Designing a minibinder against a TetR family protein

The target was an Actinomycetes protein containing the C-terminal domain of a TetR family transcriptional regulator.

Target sequence: EHDLLLVEPSPASTPDEQLRESLRRVADPGLLTTPYLSLRLHLWALAQADEEFARINAAAFDRYLQGLAALIGNAVSGLSQDESRERAADIVVVQNGMWLTTLLGIDKAAIERGIARTEEIAFAPSRHQAGS

Its site was mostly helical, with a hydrophobic stretch formed by Tyr36, Leu39, Leu43, Leu46, Phe53 and Ile56. Around this lay His42, the charged Asp50, Glu52, Arg55 and Arg63, and a loop carrying Gly30, Leu31 and Thr33.

The starting binder had 78 residues and three helices: DLREKAIEAADEIKEVADEIVEILAGKGRSSKVAIAFDDLVKYIFDDELNDDDLTYEDLNDMKIILNFLKEIKEELKK

Co-folded model of the target and the binder:
Amino acid sequence: EHDLLLVEPSPASTPDEQLRESLRRVADPGLLTTPYLSLRLHLWALAQADEEFARINAAAFDRYLQGLAALIGNAVSGLSQDESRERAADIVVVQNGMWLTTLLGIDKAAIERGIARTEEIAFAPSRHQAGS
Amino acid sequence: DLREKAIEAADEIKEVADEIVEILAGKGRSSKVAIAFDDLVKYIFDDELNDDDLTYEDLNDMKIILNFLKEIKEELKK
């Protein structure tokens, strides 16, 4: 039920702090360990070959996406649900790249740049507001 | 004490993996898919490190894997 990467709402922290902490968790080697990332990657391969693993992967993605979208919507005023979900989806694309970089052992600085990108996506001005 | 906790975690991982394989078999999934899943779990979980080189980081890895396998099991029951 509790997603490993998402901070649960708490009166002890602001929505902005909750979102920023959740985005930073991708860089925590105690959470995204090499065995876990390897298992996730191999399950992607099984999902291409088997409908039940495809359903499991899709359900996990949807659960994470919904939680992240909620954090974004709580932290950034003026977003519709669709806008929050779109930002969450874009963030996941960047996070997948960061996960592969972590698994390949390429560069910790690339991970930190990826976190900065996800923060830019999460906190961007609303497209409706930009048109005003 | 660390060793005892790691053995318990390893046993739980094996139990959950076996349950997942059993559920897949009950759903009529090919033995090929069930075997691939079982091999993947065993490949990722290095049984040879259970007793001699264990750290608290290794135990944390096992707990994360165990939690993820439990989530897979619950999704398969649906």

Each variant added binder substitutions to the working design, the best one so far. All structures and binding outcomes were computed, not measured.

I72N replaced a helix 3 isoleucine that rested against target Leu43 and Ile56. The variant was predicted to underperform the starting design. It could not be placed confidently on the target, but a polar amide probably suited these hydrophobic neighbours poorly.

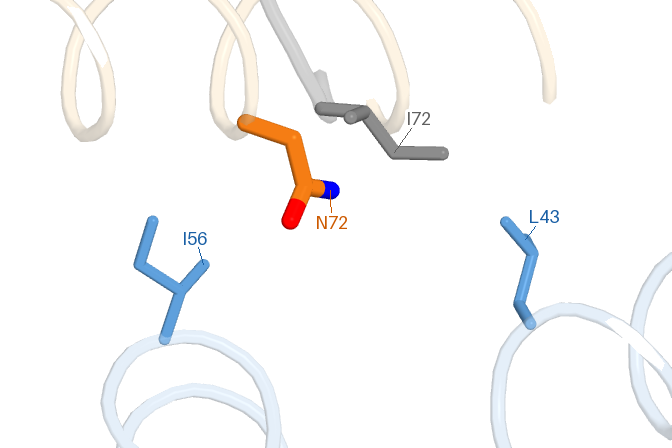
I72N beside target Leu43 and Ile56, with the old side chain gray, the new one orange and target residues blue. Only one of the repeated predictions is pictured each time, with dashes for its possible hydrogen bonds; only those that persist from model to model count as bonds in the text.

I44Y/I64Q/L69F/E75W changed residues touching target Pro35 and Leu39 (Ile44), Leu31 and Tyr36 (Ile64), Leu39 lightly (Leu69), and Arg55, Ile56 and Arg63 (Glu75). It produced weaker predicted binding. No reliable complex emerged, and no single substitution could be blamed.

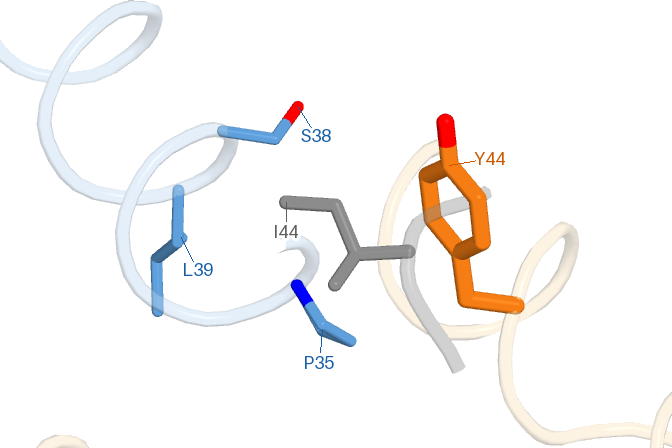
I44Y overlaid on the earlier design's pose, near target Pro35, Ser38 and Leu39.

E71R/E75S removed two helix 3 glutamates: Glu71 grazed target His2 and Arg63, and Glu75 formed a salt bridge with Arg63. Computed binding went down. The binder's placement was uncertain, though added positive charge near target arginines may have hurt.

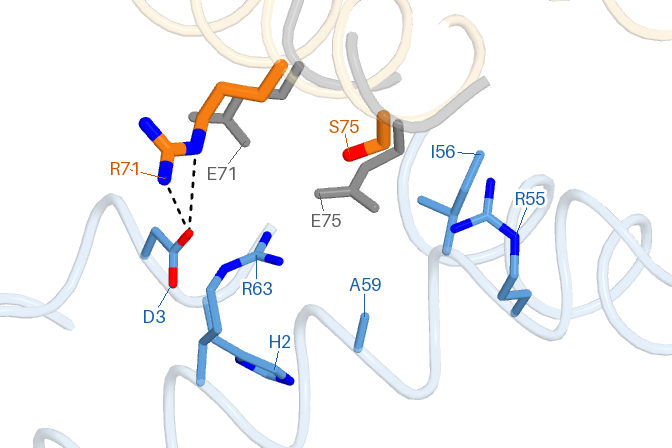
E71R/E75S with target His2, Arg55, Ile56 and Arg63.

R29T shortened a loop arginine that paired with target Asp50 and lay against Glu52. Predicted affinity rose, and this became the working design. Thr29 hydrogen-bonded to target Asp50, suggesting that a short polar group fitted this acidic edge better than a long, flexible cation.

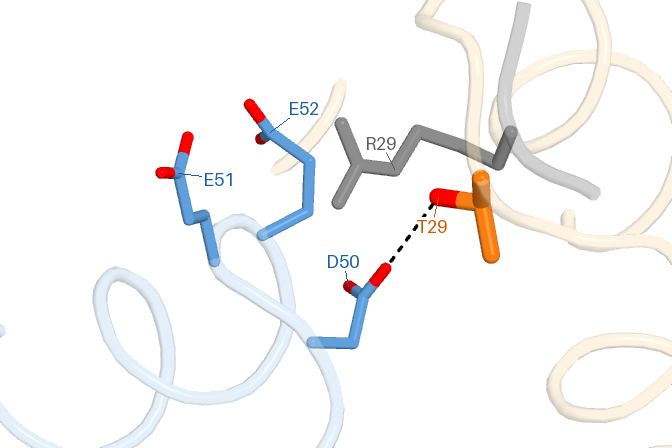
R29T with target Asp50, Glu51 and Glu52.

T29R/I64T restored the arginine in place of that hydrogen-bonding threonine and shrank Ile64, which contacted target Leu31 and Tyr36. The pair strongly disfavored modelled binding and gave no dependable pose. Because the loss exceeded the earlier gain, reduced hydrophobic contact at binder position 64 probably contributed.

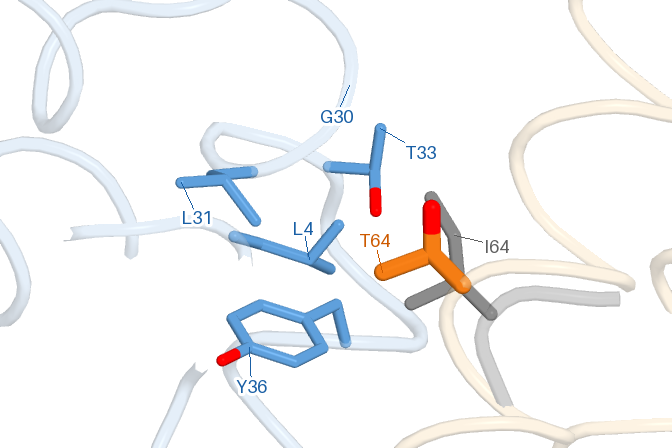
I64T with target Leu31, Thr33 and Tyr36.

L40Q/K77E changed Leu40 in helix 2, which touched target Leu39 and His42, and Lys77 in helix 3, which had no steady partner. It was predicted to far outperform the working design and replaced it. Gln40 kept the His42 contact, and binder Phe45 reached target Pro35. An amide may have suited the polar histidine, but the charge reversal could also have helped.

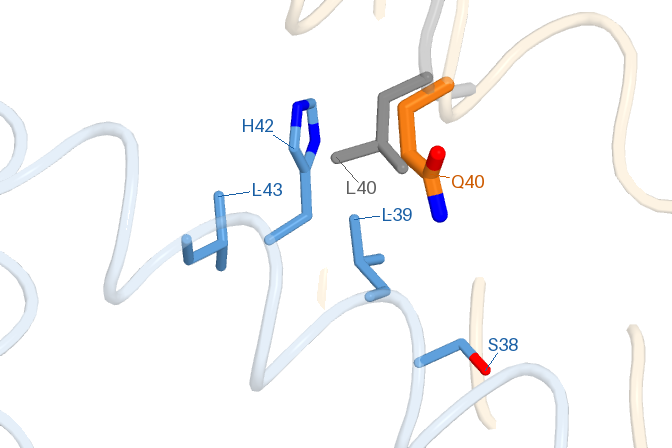
L40Q with target Leu39, His42 and Leu43.

N60L/F68E/E75I/L76S altered helix 3. Asn60 had hydrogen-bonded to the target Gly30 backbone, Phe68 sat among target Tyr36, Leu39, Arg40 and Leu43, Glu75 paired with target Arg55 and Arg63, and Leu76 met target Glu52 and Ile56. Predicted binding was essentially unaltered, so the set was not kept. Positions 60, 68 and 76 lost contacts, while Ile75 spread over target Ile56, Ala59, Ala60 and Arg63, perhaps compensating.

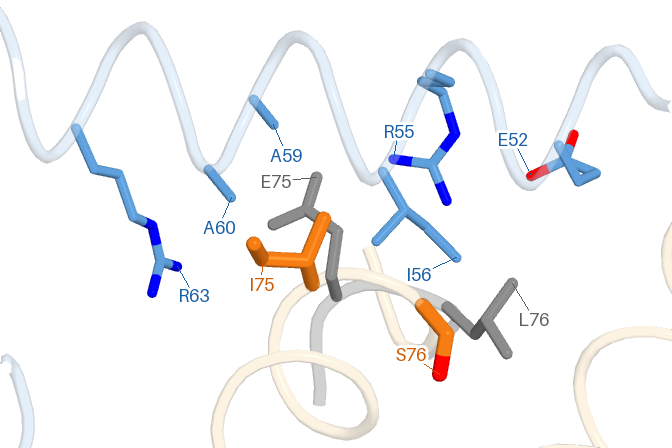
E75I/L76S with target Glu52, Arg55, Ile56 and Arg63.

D61Q/F68L/E71Q/I72V changed that same phenylalanine and residues contacting target Thr33 (Asp61), the Glu1 backbone (Glu71) and Ile56 (Ile72). Computed binding was down. Leu68 missed target Arg40 and Leu43, and Val72 only brushed Leu43 and Ile56, so looser packing in this combination was a plausible cause.

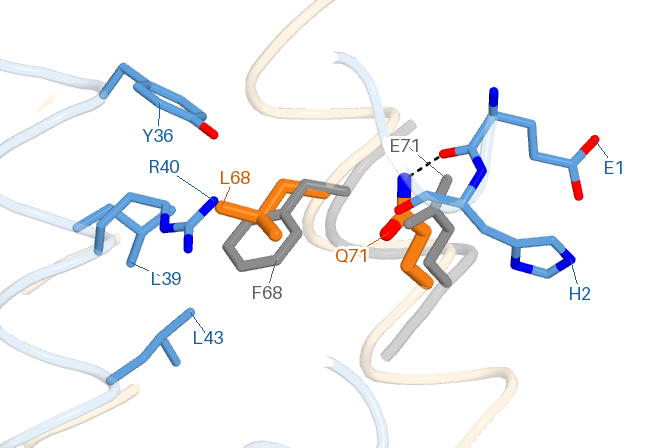
F68L/E71Q with target Glu1, Tyr36, Leu39, Arg40 and Leu43.

F37Y added a hydroxyl to a helix 2 ring nestled against target Leu43, Leu46 and Phe53. Predicted affinity fell. Tyr37 retained only Phe53, probably because the leucines offered its hydroxyl no hydrogen-bond partner.

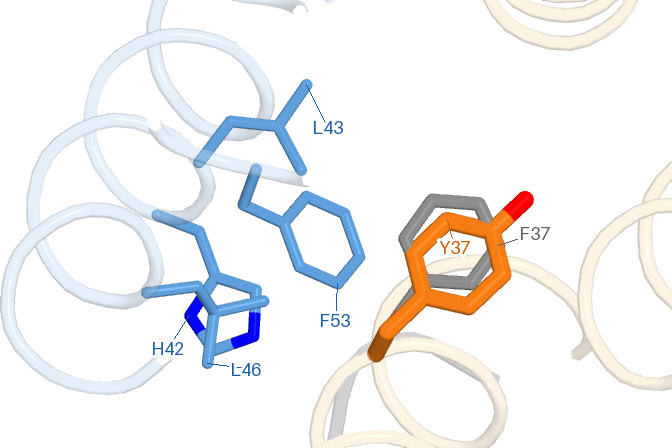
F37Y with target Leu43, Leu46 and Phe53.

D61Y enlarged the helix 3 aspartate beside target Thr33. It strongly disfavored computed binding. Tyr61 touched target Gly30, Thr33 and Pro35, but binder Phe45, Asn60 and Ile65 each lost a contact, suggesting that the bulky ring disturbed the surrounding fit.

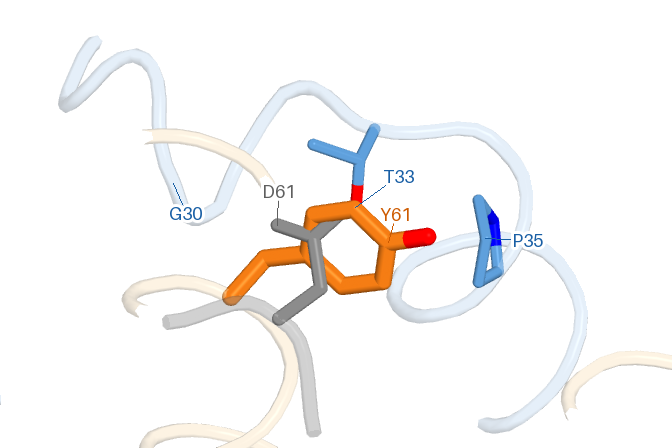
D61Y with target Gly30, Thr33 and Pro35.

F37W/V41F/N60H/E75R enlarged Phe37 on the hydrophobic stretch and Val41, which skimmed target Leu39. It also replaced the binder's partners for target Gly30 (Asn60) and Arg55 and Arg63 (Glu75). It was predicted to fall far short of the working design. No trustworthy pose emerged, leaving crowding and charge repulsion as guesses.

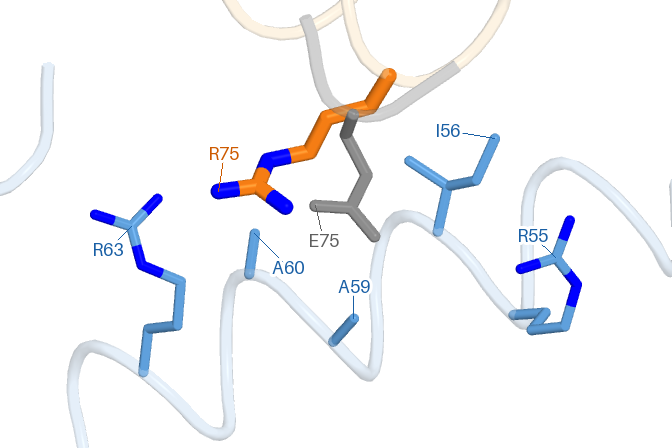
E75R with target Arg55, Ile56 and Arg63.

A36S/I44S/F68L/I72V changed Ala36, which grazed target His42 and Leu46, Ile44 on target Pro35, and Phe68 and Ile72 on the hydrophobic stretch. It produced tighter predicted binding and became the working design. Ser36 hydrogen-bonded to target His42, while Ser44 made only faint contact. This time Leu68 and Val72 preserved their predecessors' contacts. The histidine bonding may have helped, although no substitution was tested alone.

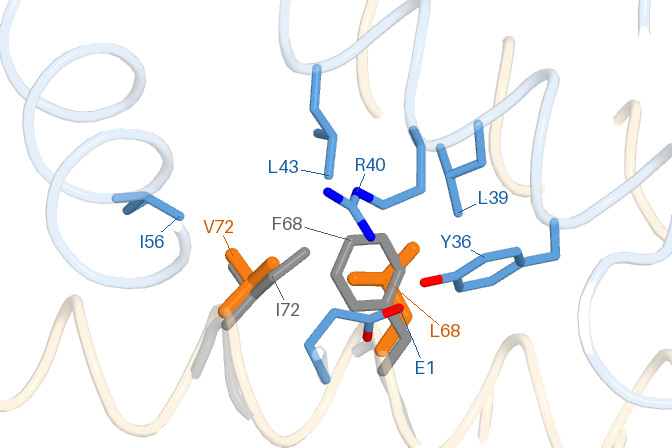
F68L/I72V with target Tyr36, Leu39, Arg40, Leu43 and Ile56.

S36V/Q40M/L68F/E71D replaced both polar partners of target His42, along with Leu68 on the hydrophobic stretch and Glu71 near target His2 and Arg63. Modelled binding was sharply down. Met40 and Phe68 kept the existing contacts, but Val36 met target Leu46 instead of bonding to His42, making that lost bonding the leading suspect.

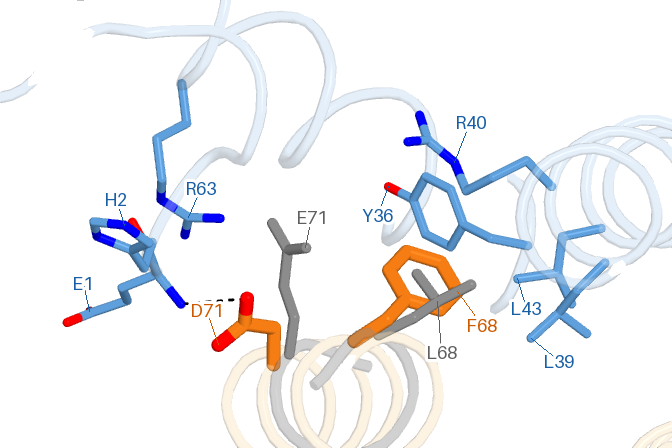
L68F/E71D with target His2, Tyr36, Leu39, Arg40 and Leu43.

V33I/N67A changed Val33 in helix 2, against target Asp50 and Phe53, and Asn67 in helix 3, which lacked a stable contact. Predicted affinity stayed about level, and the working design stood. Ile33 also reached target Leu46, and Ala67 brushed target Leu4, apparently adding little.

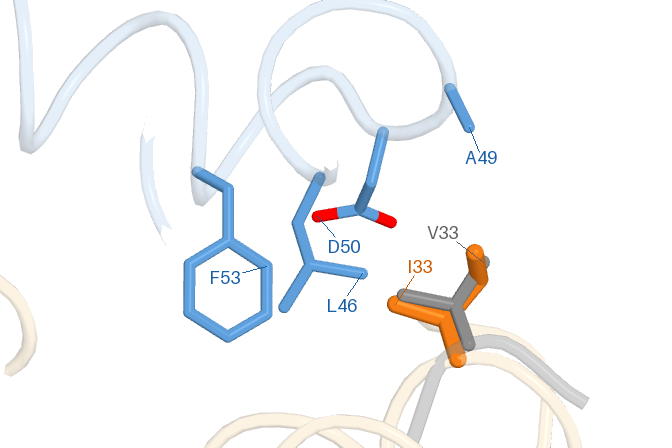
V33I with target Leu46, Asp50 and Phe53.

N60H/E75L replaced the side chains bonded to target Gly30 and to Arg55 and Arg63. The pair was roughly neutral for computed binding and was not kept. His60 made only light contact, while Leu75 retained the backbone hydrogen bond to target Arg55 and lay on Ile56 and Ala60. Hydrophobic packing again seemed able to replace the salt bridges.

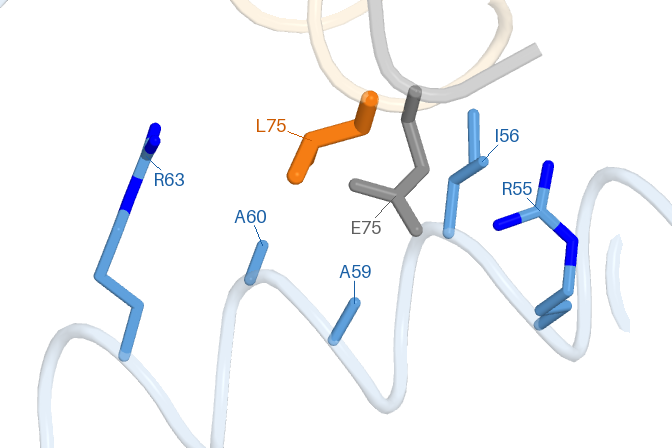
E75L with target Arg55, Ile56, Ala60 and Arg63.

T29K/S36Y/I64H/L68V changed the binder's hydrogen-bond partners for target Asp50 and His42, plus Ile64 and Leu68, both against target Tyr36. It was predicted to underperform the working design greatly. Lys29 formed salt bridges with target Asp50 and Glu52, but the binder's new tyrosine made no hydrogen bond to His42, and Val68 lost target Arg40 and Leu43. Such losses probably outweighed the new charge pairs.

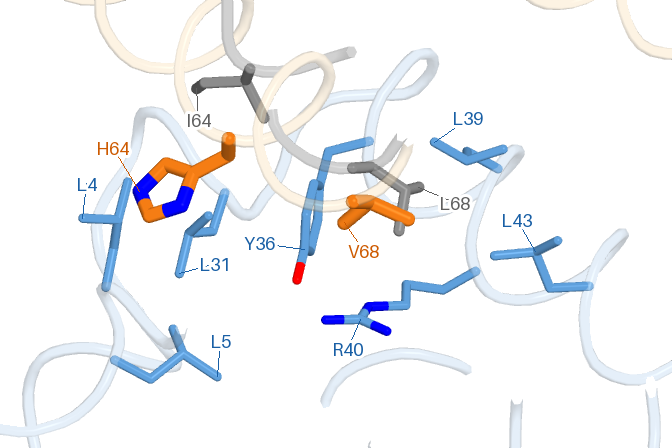
I64H/L68V with target Leu31, Tyr36, Leu39, Arg40 and Leu43.

D61Q replaced the aspartate now touching target Thr33 and Pro35. It left predicted binding about the same and was not adopted. Gln61 kept both contacts, suggesting that tyrosine's earlier penalty came from bulk more than from lost charge.

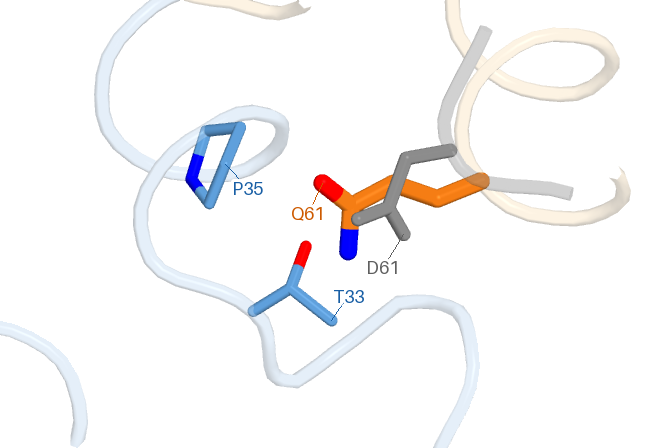
D61Q with target Thr33 and Pro35.

L24Q/K27R/V33K/D61Y changed that aspartate and residues touching target Glu52 and Phe53 (Leu24, helix 1), Glu52 (Lys27, helix 1), and Asp50 and Phe53 (Val33). Computed binding was far down, with no convincing placement. D61Y had already been costly alone, and polar groups beside target Phe53 may have added to the penalty.

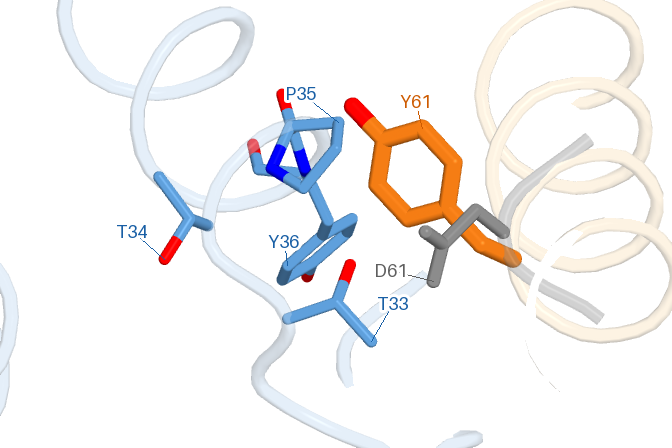
D61Y overlaid on the earlier design's pose, near target Thr33, Pro35 and Tyr36.

V33I/D61Q/N67A/L76A revisited Val33 by target Phe53, Asp61 by target Thr33 and the unengaged Asn67, and trimmed Leu76, which rested on target Glu52 and Ile56. Predicted affinity stayed roughly level, leaving the working design unchanged. Ala76 scarcely reached the target, but Ile33 gained target Leu46 and binder Leu24 gained target Ile56, possibly offsetting this.

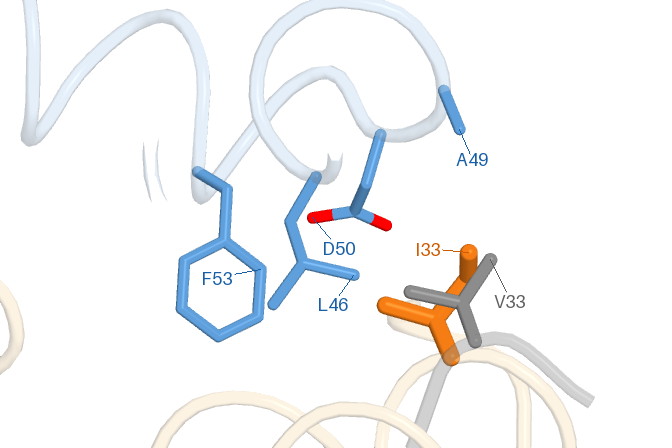
V33I with target Leu46, Ala49, Asp50 and Phe53.

The best design overall carried R29T/A36S/L40Q/I44S/F68L/I72V/K77E. It had a confidently modelled interface and was predicted to bind far better than the start.

Final sequence: DLREKAIEAADEIKEVADEIVEILAGKGTSSKVAISFDDQVKYSFDDELNDDDLTYEDLNDMKIILNLLKEVKEELEK

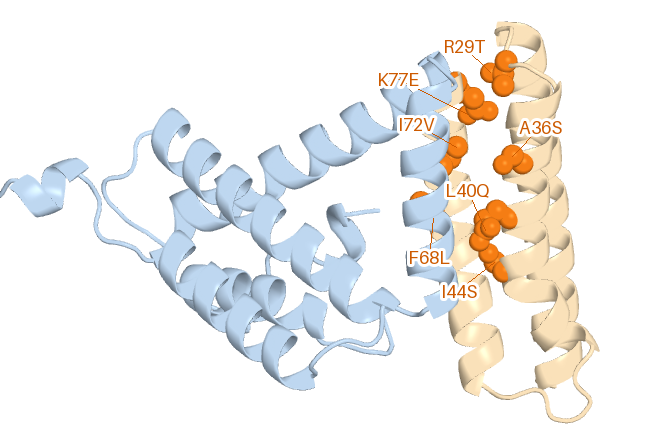
The final complex, with the target pale blue, the binder pale orange and side chains that differ from the start as orange spheres.

The predictions favored a hydrophobic centre with well-placed polar groups around it. Binder Phe37 covered target Leu43, Leu46 and Phe53, supported by aliphatic side chains at binder positions 24, 33, 64, 68 and 72, although one combination tolerated glutamate at 68. The favored polar partners were Thr29 for target Asp50 and, on evidence from combined substitutions, Ser36 and Gln40 for target His42. Binder position 75 accepted glutamate, isoleucine or leucine, position 61 accepted aspartate or glutamine, and positions 60, 67 and 76 appeared forgiving. The predictions argued most clearly against tyrosine at 37 or 61, asparagine at 72 and arginine at 29, and more tentatively against polar residues at 64, positive charge at 75 and giving up the hydrogen bonding to target His42.